Mutating a minibinder against a DUF669 protein

The target is a DUF669 domain-containing protein from Flavobacteriales, possibly a single domain of it. The binder has 80 residues.

Target sequence: MKNSQTTLVNVKELPNLHLVEASPRELSSEYWTPETPGEYKVGVVLSLKEESYTDDKTGESILLPCIIMLSQNEDQTFSTIRNGSKRLYATIESAIESGELMVESTAVRITFLGKMKNKTNQFLSDKWSVKPLIY

Starting binder: SEEEERRERIRRLREFLEFVMFGVSFDDEDDIMKLVSFLKRNYGKDALDVLSDLYEKYKEKLPSYDKENTEFILEELRKN

Predicted structure:
């Protein structure tokens, strides 16, 4: 049985962690909730996962799509952002499956294009553009 | 303790509903009604209370569509 334990830590070998420098990258993330068509982010997709919520008493679960992205800010610092669009998730998932987008590697521009009426209900569907960047 | 377990359960529910309110785009009534049914079965009035509190606290920071979705969920949670 192989153990890919890059996360295992020998506590006896740790320095005094109170004295070491922290990475300037904040690992907690914030939501990207676009309002205006044309709003965009640039960066790399870090992961696609379904956020699962399970009730401990009943064991029942619900899953919601979650895209996690490392986004470059205008001052060239980076922020980790989350978005839960089912449509954006499907687009990115398809691009990964086809090899057009590689997680943690392909830089992309993701643009919110606004909301449009659904064919079969009164809910509005968000629309997106996802373009790999050339550099 | 039972009270500590309830407090932790409500804290997790609040985190989940923050993601729902800020992070999720709903474009299919069936998906949103699955969420509503899940909340009613597992949390009853607590889901309504927590989401109401979150919405009142943050509604001025939500885009119009996300307000409408949250209001729809709240209305459905109020129904028997």
């Amino acid at each position: 049985m192989k153990n890919s334990q890059t996360t295992l830590v020998n506590v006896k070998e740790l320095p005094n962690l109170h004295l070491v420098e922290a990475s300037p990258r904040e690992l907690s993330s914030e939501y990207w909730t676009p309002e205006t068509p044309g709003e965009y982010k640039v960066g790399v997709v870090l992961s696609l996962k379904e956020e699962s919520y399970t009730d401990d008493k009943t064991g029942e679960s619900i899953l919601l799509p979650c895209i996690i992205m490392l986004s470059q800010n205008e001052d060239q610092t980076f922020s980790t952002i989350r978005n839960g669009s089912k449509r954006l998730y499907a687009t990115i998932e398809s691009a990964i499956e086809s090899g057009e987008l590689m997680v943690e590697s392909t830089a992309v521009r993701i643009t919110f294009l606004g909301k449009m009426k659904n064919k079969t209900n009164q809910f509005l569907s968000d629309k997106w553009s996802v373009k790999p960047l050339i550099y | 303790s039972e009270e500590e377990e309830r407090r932790e359960r409500i804290r997790r529910l609040r985190e989940f509903l923050e993601f729902v309110m800020f992070g999720v785009s709903f474009d299919d009534e069936d998906d949103i009604m699955k969420l509503v049914s899940f909340l009613k079965r597992n949390y009853g009035k607590d889901a309504l209370d927590v989401l109401s509190d979150l919405y009142e606290k943050y509604k001025e920071k939500l885009p119009s569509y996300d307000k409408e979705n949250t209001e729809f969920i709240l209305e459905e949670l109020r129904k028997n």

The target's site includes strands bearing Tyr53, Asp55, Ile62 and Leu64, loops bearing Tyr31, Thr33, Gly84 and Phe123, and helical Lys86 and Arg87. All structures and effects on binding here are computed, not measured.

Each step mutates the current lead, the best design so far. Residues below belong to the binder unless marked as the target's.

Step 1. Lys34 grazes target Ile62, and Tyr65 in helix 4 rests against target Lys115 and Leu124. Does the K34A+Y65H variant hold onto the target as well as before?

Prediction: No, it holds on less well. His65 keeps target Lys115 but loses target Leu124. The smaller ring may cover this patch less fully, though neither mutation is tested alone.

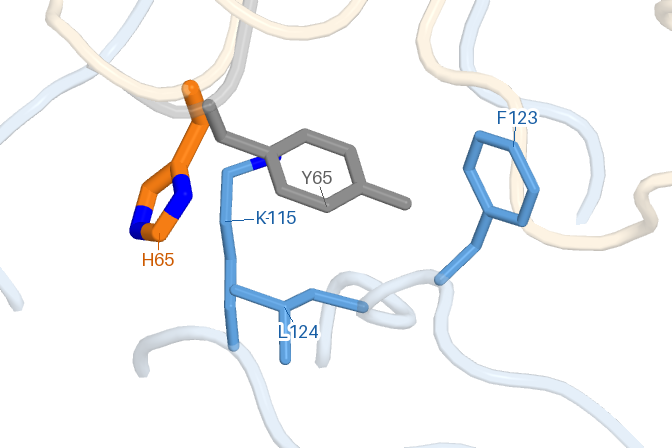
Y65H, with the old side chain gray, the new one orange, and target Lys115, Phe123 and Leu124 blue. These views use one predicted model apiece and draw its polar contacts as dashes; the description keeps to bonds found in a majority of the models.

Step 2. Arg12 and Arg41 form salt bridges with target Asp56 and Glu60, respectively. Phe19 in helix 1 lies against target Tyr31, Leu64 and Cys66, and loop residue Pro63 meets target Thr33 and Glu35. Is R12Y+F19V+R41V+P63Q an improvement on the current lead?

Prediction: No, a large step backward. The variant cannot be placed reliably on the target. Removing charge pairs and packing together may be responsible.

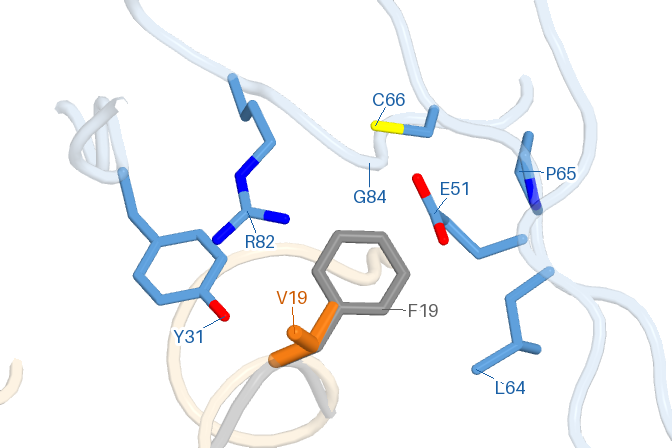
F19V, laid onto the earlier design's pose, near target Tyr31, Leu64 and Cys66.

Step 3. Arg9 in helix 1 pairs with target Asp55, while loop residue Asp28 brushes target Lys86 and Asn121. What happens to affinity with R9Y+D28Y?

Prediction: Affinity falls. Two charges give way to bulky rings, but there is no dependable pose to show which matters.

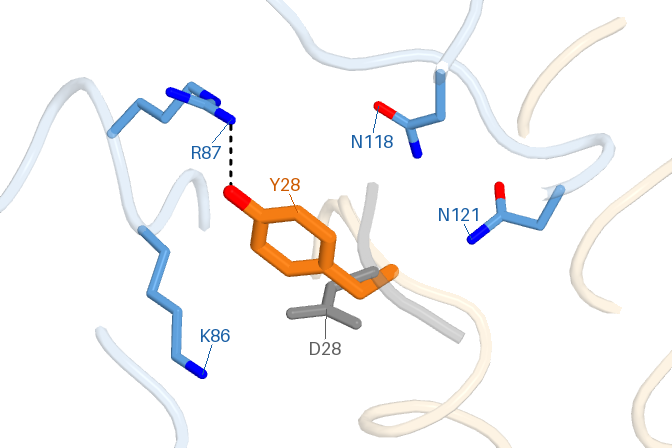
D28Y near target Lys86, Arg87 and Asn121.

Step 4. Phe19 and, lightly, Val20 touch target Leu64. In the following loop, Asp27 pairs with target Arg87, and Asp28 skims target Lys86. What is the binding consequence of F19Y+V20A+D27P+D28E?

Prediction: Decline. The binder's placement is uncertain. Proline cannot keep the salt bridge and may distort the loop, although the other mutations could contribute.

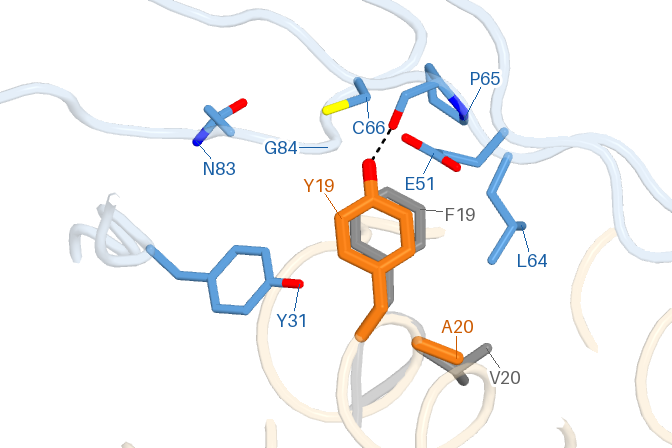
F19Y+V20A near target Tyr31, Leu64 and Gly84.

Step 5. Phe19 covers the patch around target Tyr31, Asp28 makes only glancing contacts, Leu35 in helix 2 meets target Ile62, and Tyr65 meets target Lys115 and Leu124. After F19A+D28Q+L35V+Y65I, does binding go down?

Prediction: No, it stays about level, and the starting design remains the lead. Ile65 preserves the tyrosine's packing, while Ala19 and Val35 hardly reach the target. Phe22 gains packing against target Thr33, and Arg41 replaces Arg9 in the salt bridge to target Asp55. Such adjustments may offset the losses.

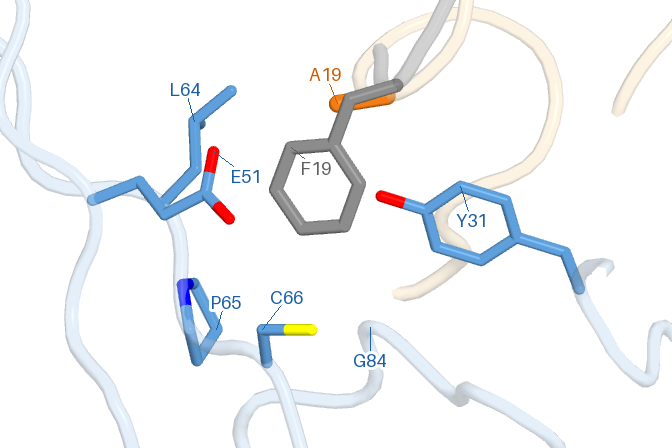
F19A near target Tyr31, Leu64 and Cys66.

Step 6. Phe16 in helix 1 presses against target Tyr53, Ile62 and Leu64. What does F16L do to binding?

Prediction: It enhances binding, and F16L is carried forward. Leu16 retains only target Tyr53. Arg9 and Arg12 lose their salt bridges, while Phe38 and Arg41 in helix 2 engage target Asp55. A smaller hydrophobic side chain may let helix 2 settle more favorably against the target.

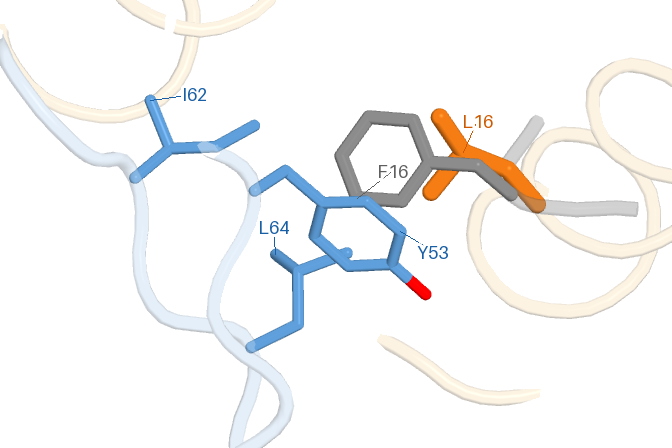
F16L near target Tyr53, Ile62 and Leu64.

Step 7. In helix 2, Lys34 grazes target Ile62, and Phe38 spans target Tyr53, Thr54, Asp55 and Ile62. Does the K34M+F38T variant hold on as well as before?

Prediction: No, far less well. Both new residues contact target Ile62, but the ring's other contacts disappear, as does the hydrogen bond from Asn42 to target Asp55. Threonine is probably too small to span this surface.

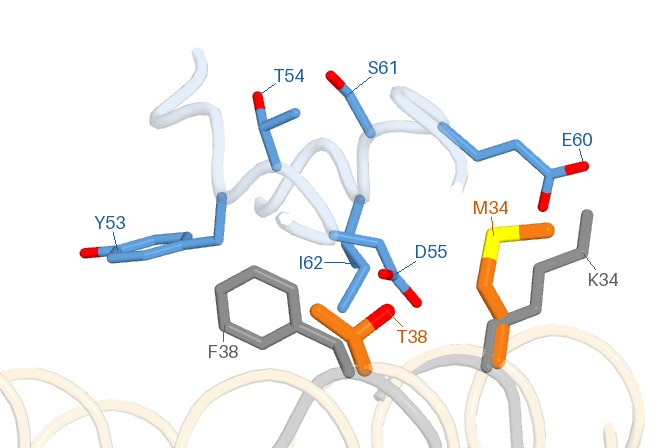
K34M+F38T near target Tyr53, Asp55 and Ile62.

Step 8. Glu29, early in helix 2, leans on target Phe123. Is E29L an improvement on the current lead?

Prediction: No, a step backward. Leu29 still touches that ring, but Asp27 loses a salt bridge to target Lys86, and Phe38 slips off target Tyr53 and Asp55. The added hydrophobicity seems to shift the binder without a compensating benefit.

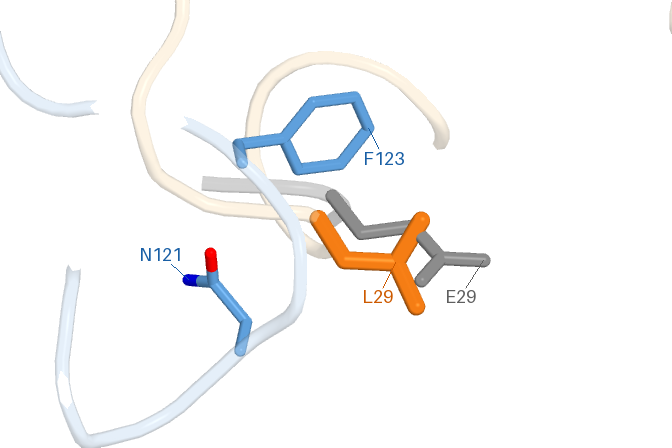
E29L near target Asn121 and Phe123.

Step 9. Phe22 ends helix 1, with its ring against target Tyr31 and its backbone hydrogen-bonded to target Thr33. Glu29 touches target Phe123. What happens to affinity with F22R+E29L?

Prediction: Affinity falls sharply. Arg22 still meets target Tyr31, but the backbone bond is gone, and Arg41 loses target Asp55. Since E29L alone costs less, replacing the aromatic ring with a flexible, charged chain probably adds to the damage.

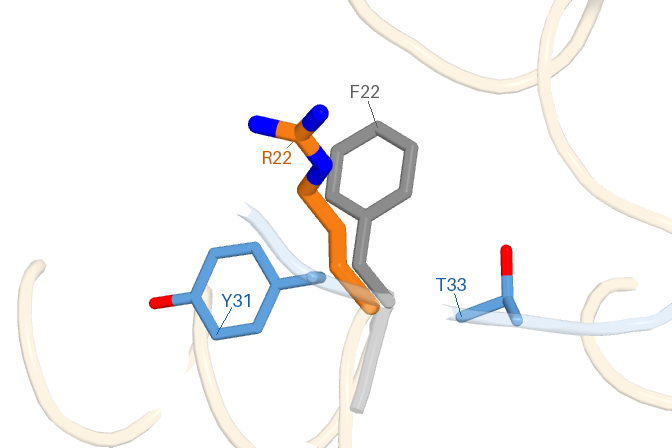
F22R near target Tyr31 and Thr33.

Step 10. Glu29 places a negative charge beside target Phe123. What is the binding consequence of E29R?

Prediction: Decline. Arg29 only brushes target Asn121 and Phe123, and the salt bridges from Asp27 to target Lys86 and from Arg41 to target Asp55 are lost. Like leucine, arginine may unsettle the neighboring loop, so charge alone is unlikely to be the explanation.

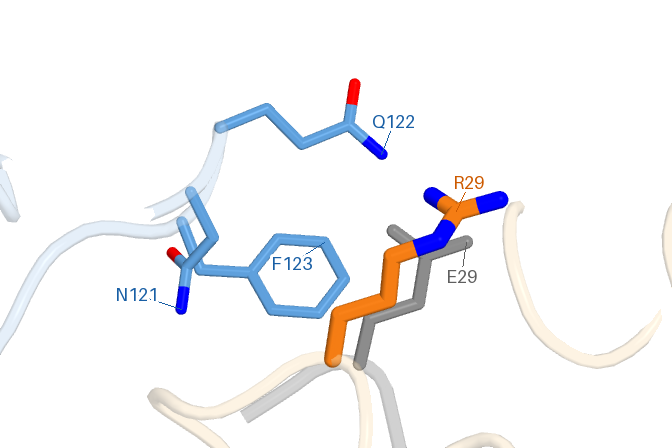
E29R near target Asn121, Gln122 and Phe123.

Step 11. Phe19 and Phe22 share target Tyr31, Lys34 skims target Ile62, and Phe72 in helix 4 meets target Phe123. After F19R+F22Q+K34Q+F72Y, does binding go down?

Prediction: Yes, a long way. No trustworthy pose emerges. Replacing both rings beside target Tyr31 with polar chains plausibly removes important hydrophobic contact.

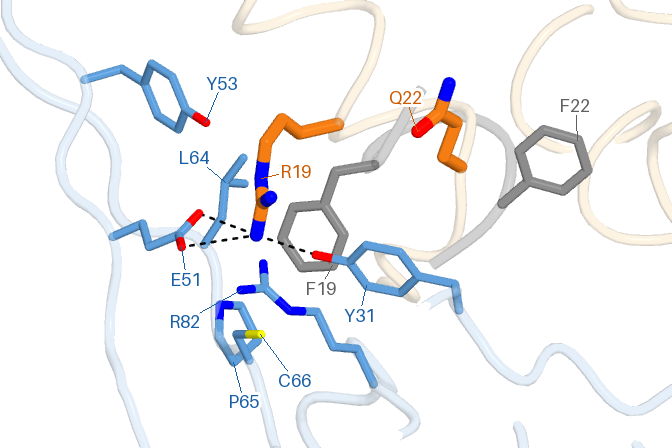
F19R+F22Q near target Tyr31, Glu51 and Leu64.

Step 12. Glu18 in helix 1 grazes target Tyr31, and loop residue Phe26 grazes target Phe123 and Leu124. Arg41 and Asn42 hold target Asp55 by a salt bridge and a hydrogen bond. What does E18N+F26V+R41H+N42Y do to binding?

Prediction: It greatly impairs binding. The complex is too uncertain for contacts to be read, but disruption around target Asp55 is one possible cause.

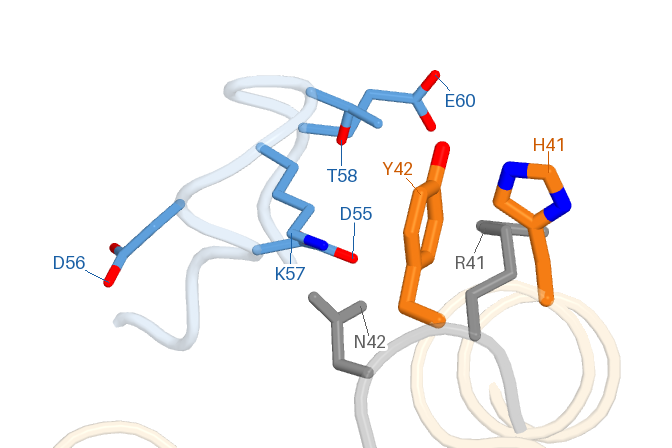
R41H+N42Y near target Asp55, Asp56 and Thr58.

Step 13. Loop residue Gly23 shares a backbone hydrogen bond with target Gly84, and Glu29 touches target Phe123. In helix 4, Ser64 has no lasting contact, and Asn69 just reaches target Phe123. Does the G23A+E29N+S64K+N69Q variant hold on as well as before?

Prediction: Yes, and even better, so all four mutations join the lead. Ala23 keeps the backbone bond and adds packing against target Tyr31 and Asn83, while Val24 gains target Leu64. Asn29 stays on target Phe123, and Lys64 and Gln69 find no consistent partner. The new methyl group may fill a small gap, though its effect is not isolated.

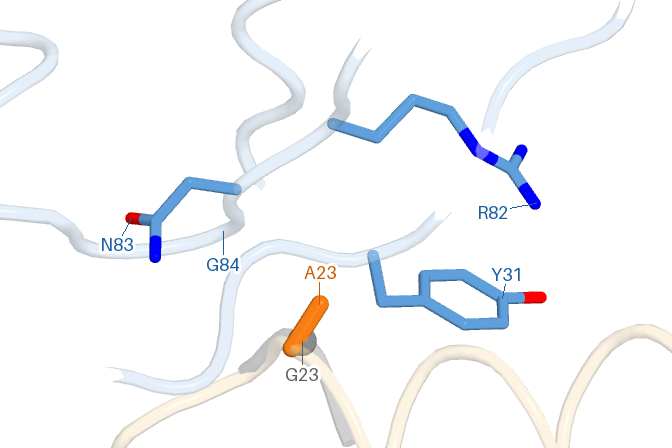
G23A near target Tyr31, Asn83 and Gly84.

Step 14. Lys34 brushes target Ile62, and Asp66 in helix 4 rests on target Thr33. Is K34T+D66R an improvement on the current lead?

Prediction: Yes, an improvement, and both mutations are kept. Thr34 and Arg66 touch the same partners as before, so their contacts do not explain it. Elsewhere, Phe19 gains target Arg82 and Asn83, and Ser25 forms a backbone hydrogen bond with target Gly84, while Asp27 loses polar contacts, including its salt bridge to target Lys86.

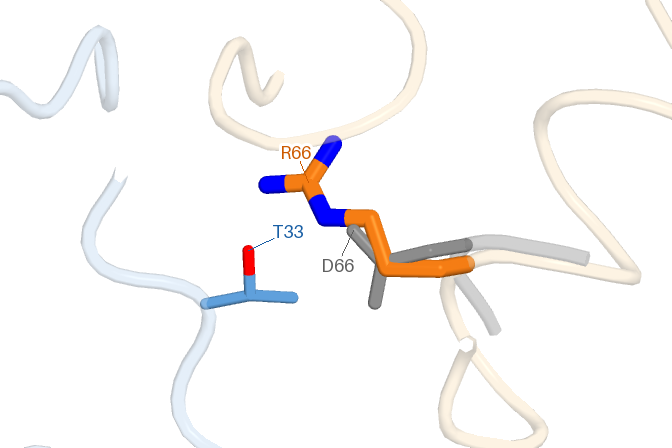
D66R near target Thr33.

Step 15. Phe19 nestles among target Tyr31, Leu64, Cys66 and Arg82 through Gly84, while Asn29 now only skims target Thr120. What happens to affinity with F19R+N29L?

Prediction: Affinity falls steeply. Arg19 gains a salt bridge to target Glu51 and a hydrogen bond to target Tyr53, but gives up much of the ring's packing and approaches the positive target Arg82. Charge probably suits this pocket poorly. Leu29, unfavorable earlier, may share the blame.

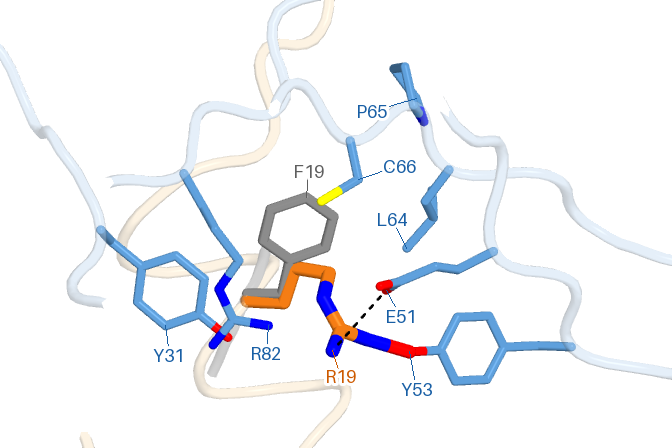
F19R near target Tyr31, Glu51, Tyr53 and Arg82.

Step 16. Leu16 meets target Tyr53, Asn29 grazes target Thr120, and Phe72 meets target Phe123. Tyr65 lies against target Pro34, Phe112 and Lys115, hydrogen-bonding to the proline's backbone. In a word or two, what is the binding consequence of L16S+N29S+Y65A+F72R?

Prediction: Steep decline. The binder has no well-defined placement, possibly because several separate hydrophobic contacts are removed at once.

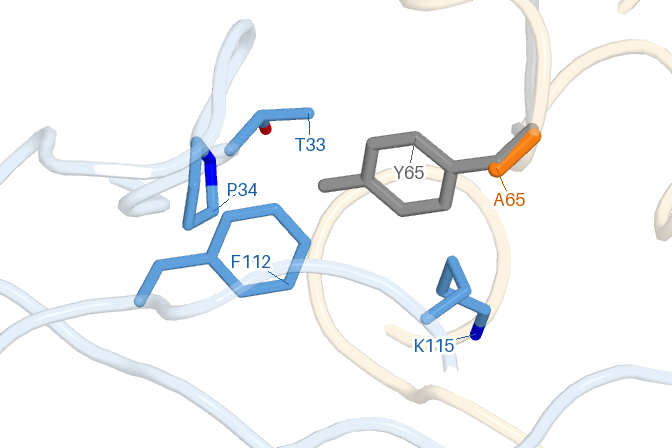
Y65A, laid onto the earlier design's pose, near target Pro34, Phe112 and Lys115.

Step 17. Glu18, Val24 and Asn42 touch target Tyr31, Leu64 and Asp55, respectively, and Phe38 bridges target Tyr53 and Ile62. After E18D+V24N+F38P+N42S, does binding go down?

Prediction: Yes, by a large margin. Asp18, Asn24 and Ser42 all make new hydrogen bonds, but Asn24 leaves target Leu64 and Pro38 leaves target Tyr53. The lost packing, perhaps with proline straining helix 2, seems to outweigh those bonds.

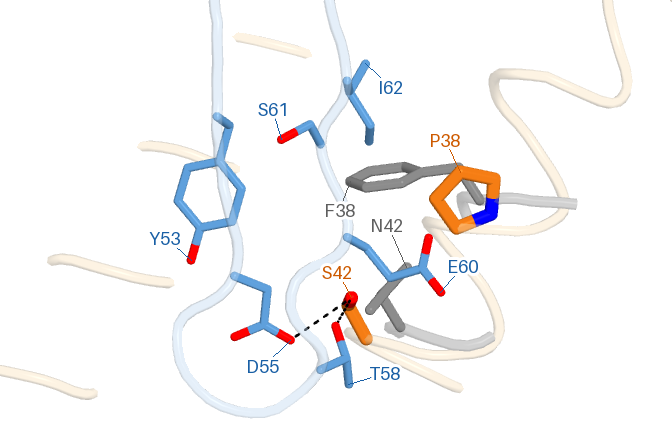
F38P+N42S near target Tyr53, Asp55, Thr58 and Ile62.

The best design is that of step 14. It carries F16L+G23A+E29N+K34T+S64K+D66R+N69Q and is predicted to bind far better than the start, with a confidently modelled interface.

Final binder: SEEEERRERIRRLRELLEFVMFAVSFDDNDDIMTLVSFLKRNYGKDALDVLSDLYEKYKEKLPKYRKEQTEFILEELRKN

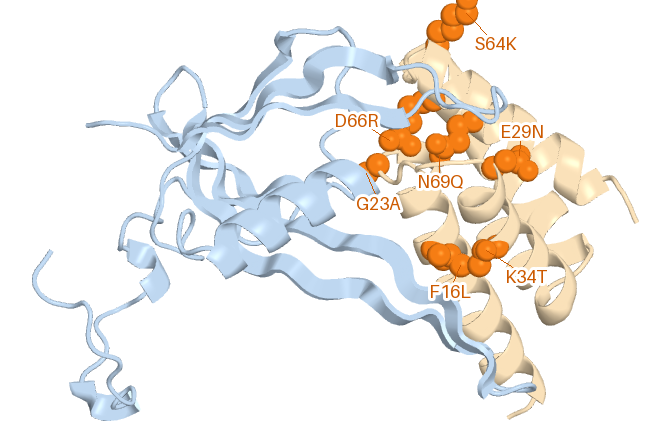
The final complex, with the target pale blue, the binder pale orange, and side chains that differ from the start as orange spheres.

The predictions favor a hydrophobic face of well-sized side chains. Against target Tyr53, leucine does better than phenylalanine at binder position 16, the only gain traced to a single mutation, while Phe38 covers both target Tyr53 and Ile62. Around target Tyr31, the favored set is Phe19, Phe22 and a small Ala23, although alanine at 19 is tolerated in one combination. Val24 meets target Leu64, Ile32 and Phe72 meet target Phe123, and position 65 appears to suit a sizable, largely nonpolar side chain such as tyrosine or isoleucine.

Polar contacts complete the modelled interface. The backbones of Ala23 and Ser25 bond to target Gly84, acidic Asp27 and Asp31 pair with target Arg87 and Lys86, and Asn42 sits against target Asp55.

The predictions disfavor leucine or arginine at position 29. On the less direct evidence of combined mutations, they also disfavor arginine at 19 or 22, threonine or proline at 38, and giving up hydrophobic packing for extra hydrogen bonds or salt bridges.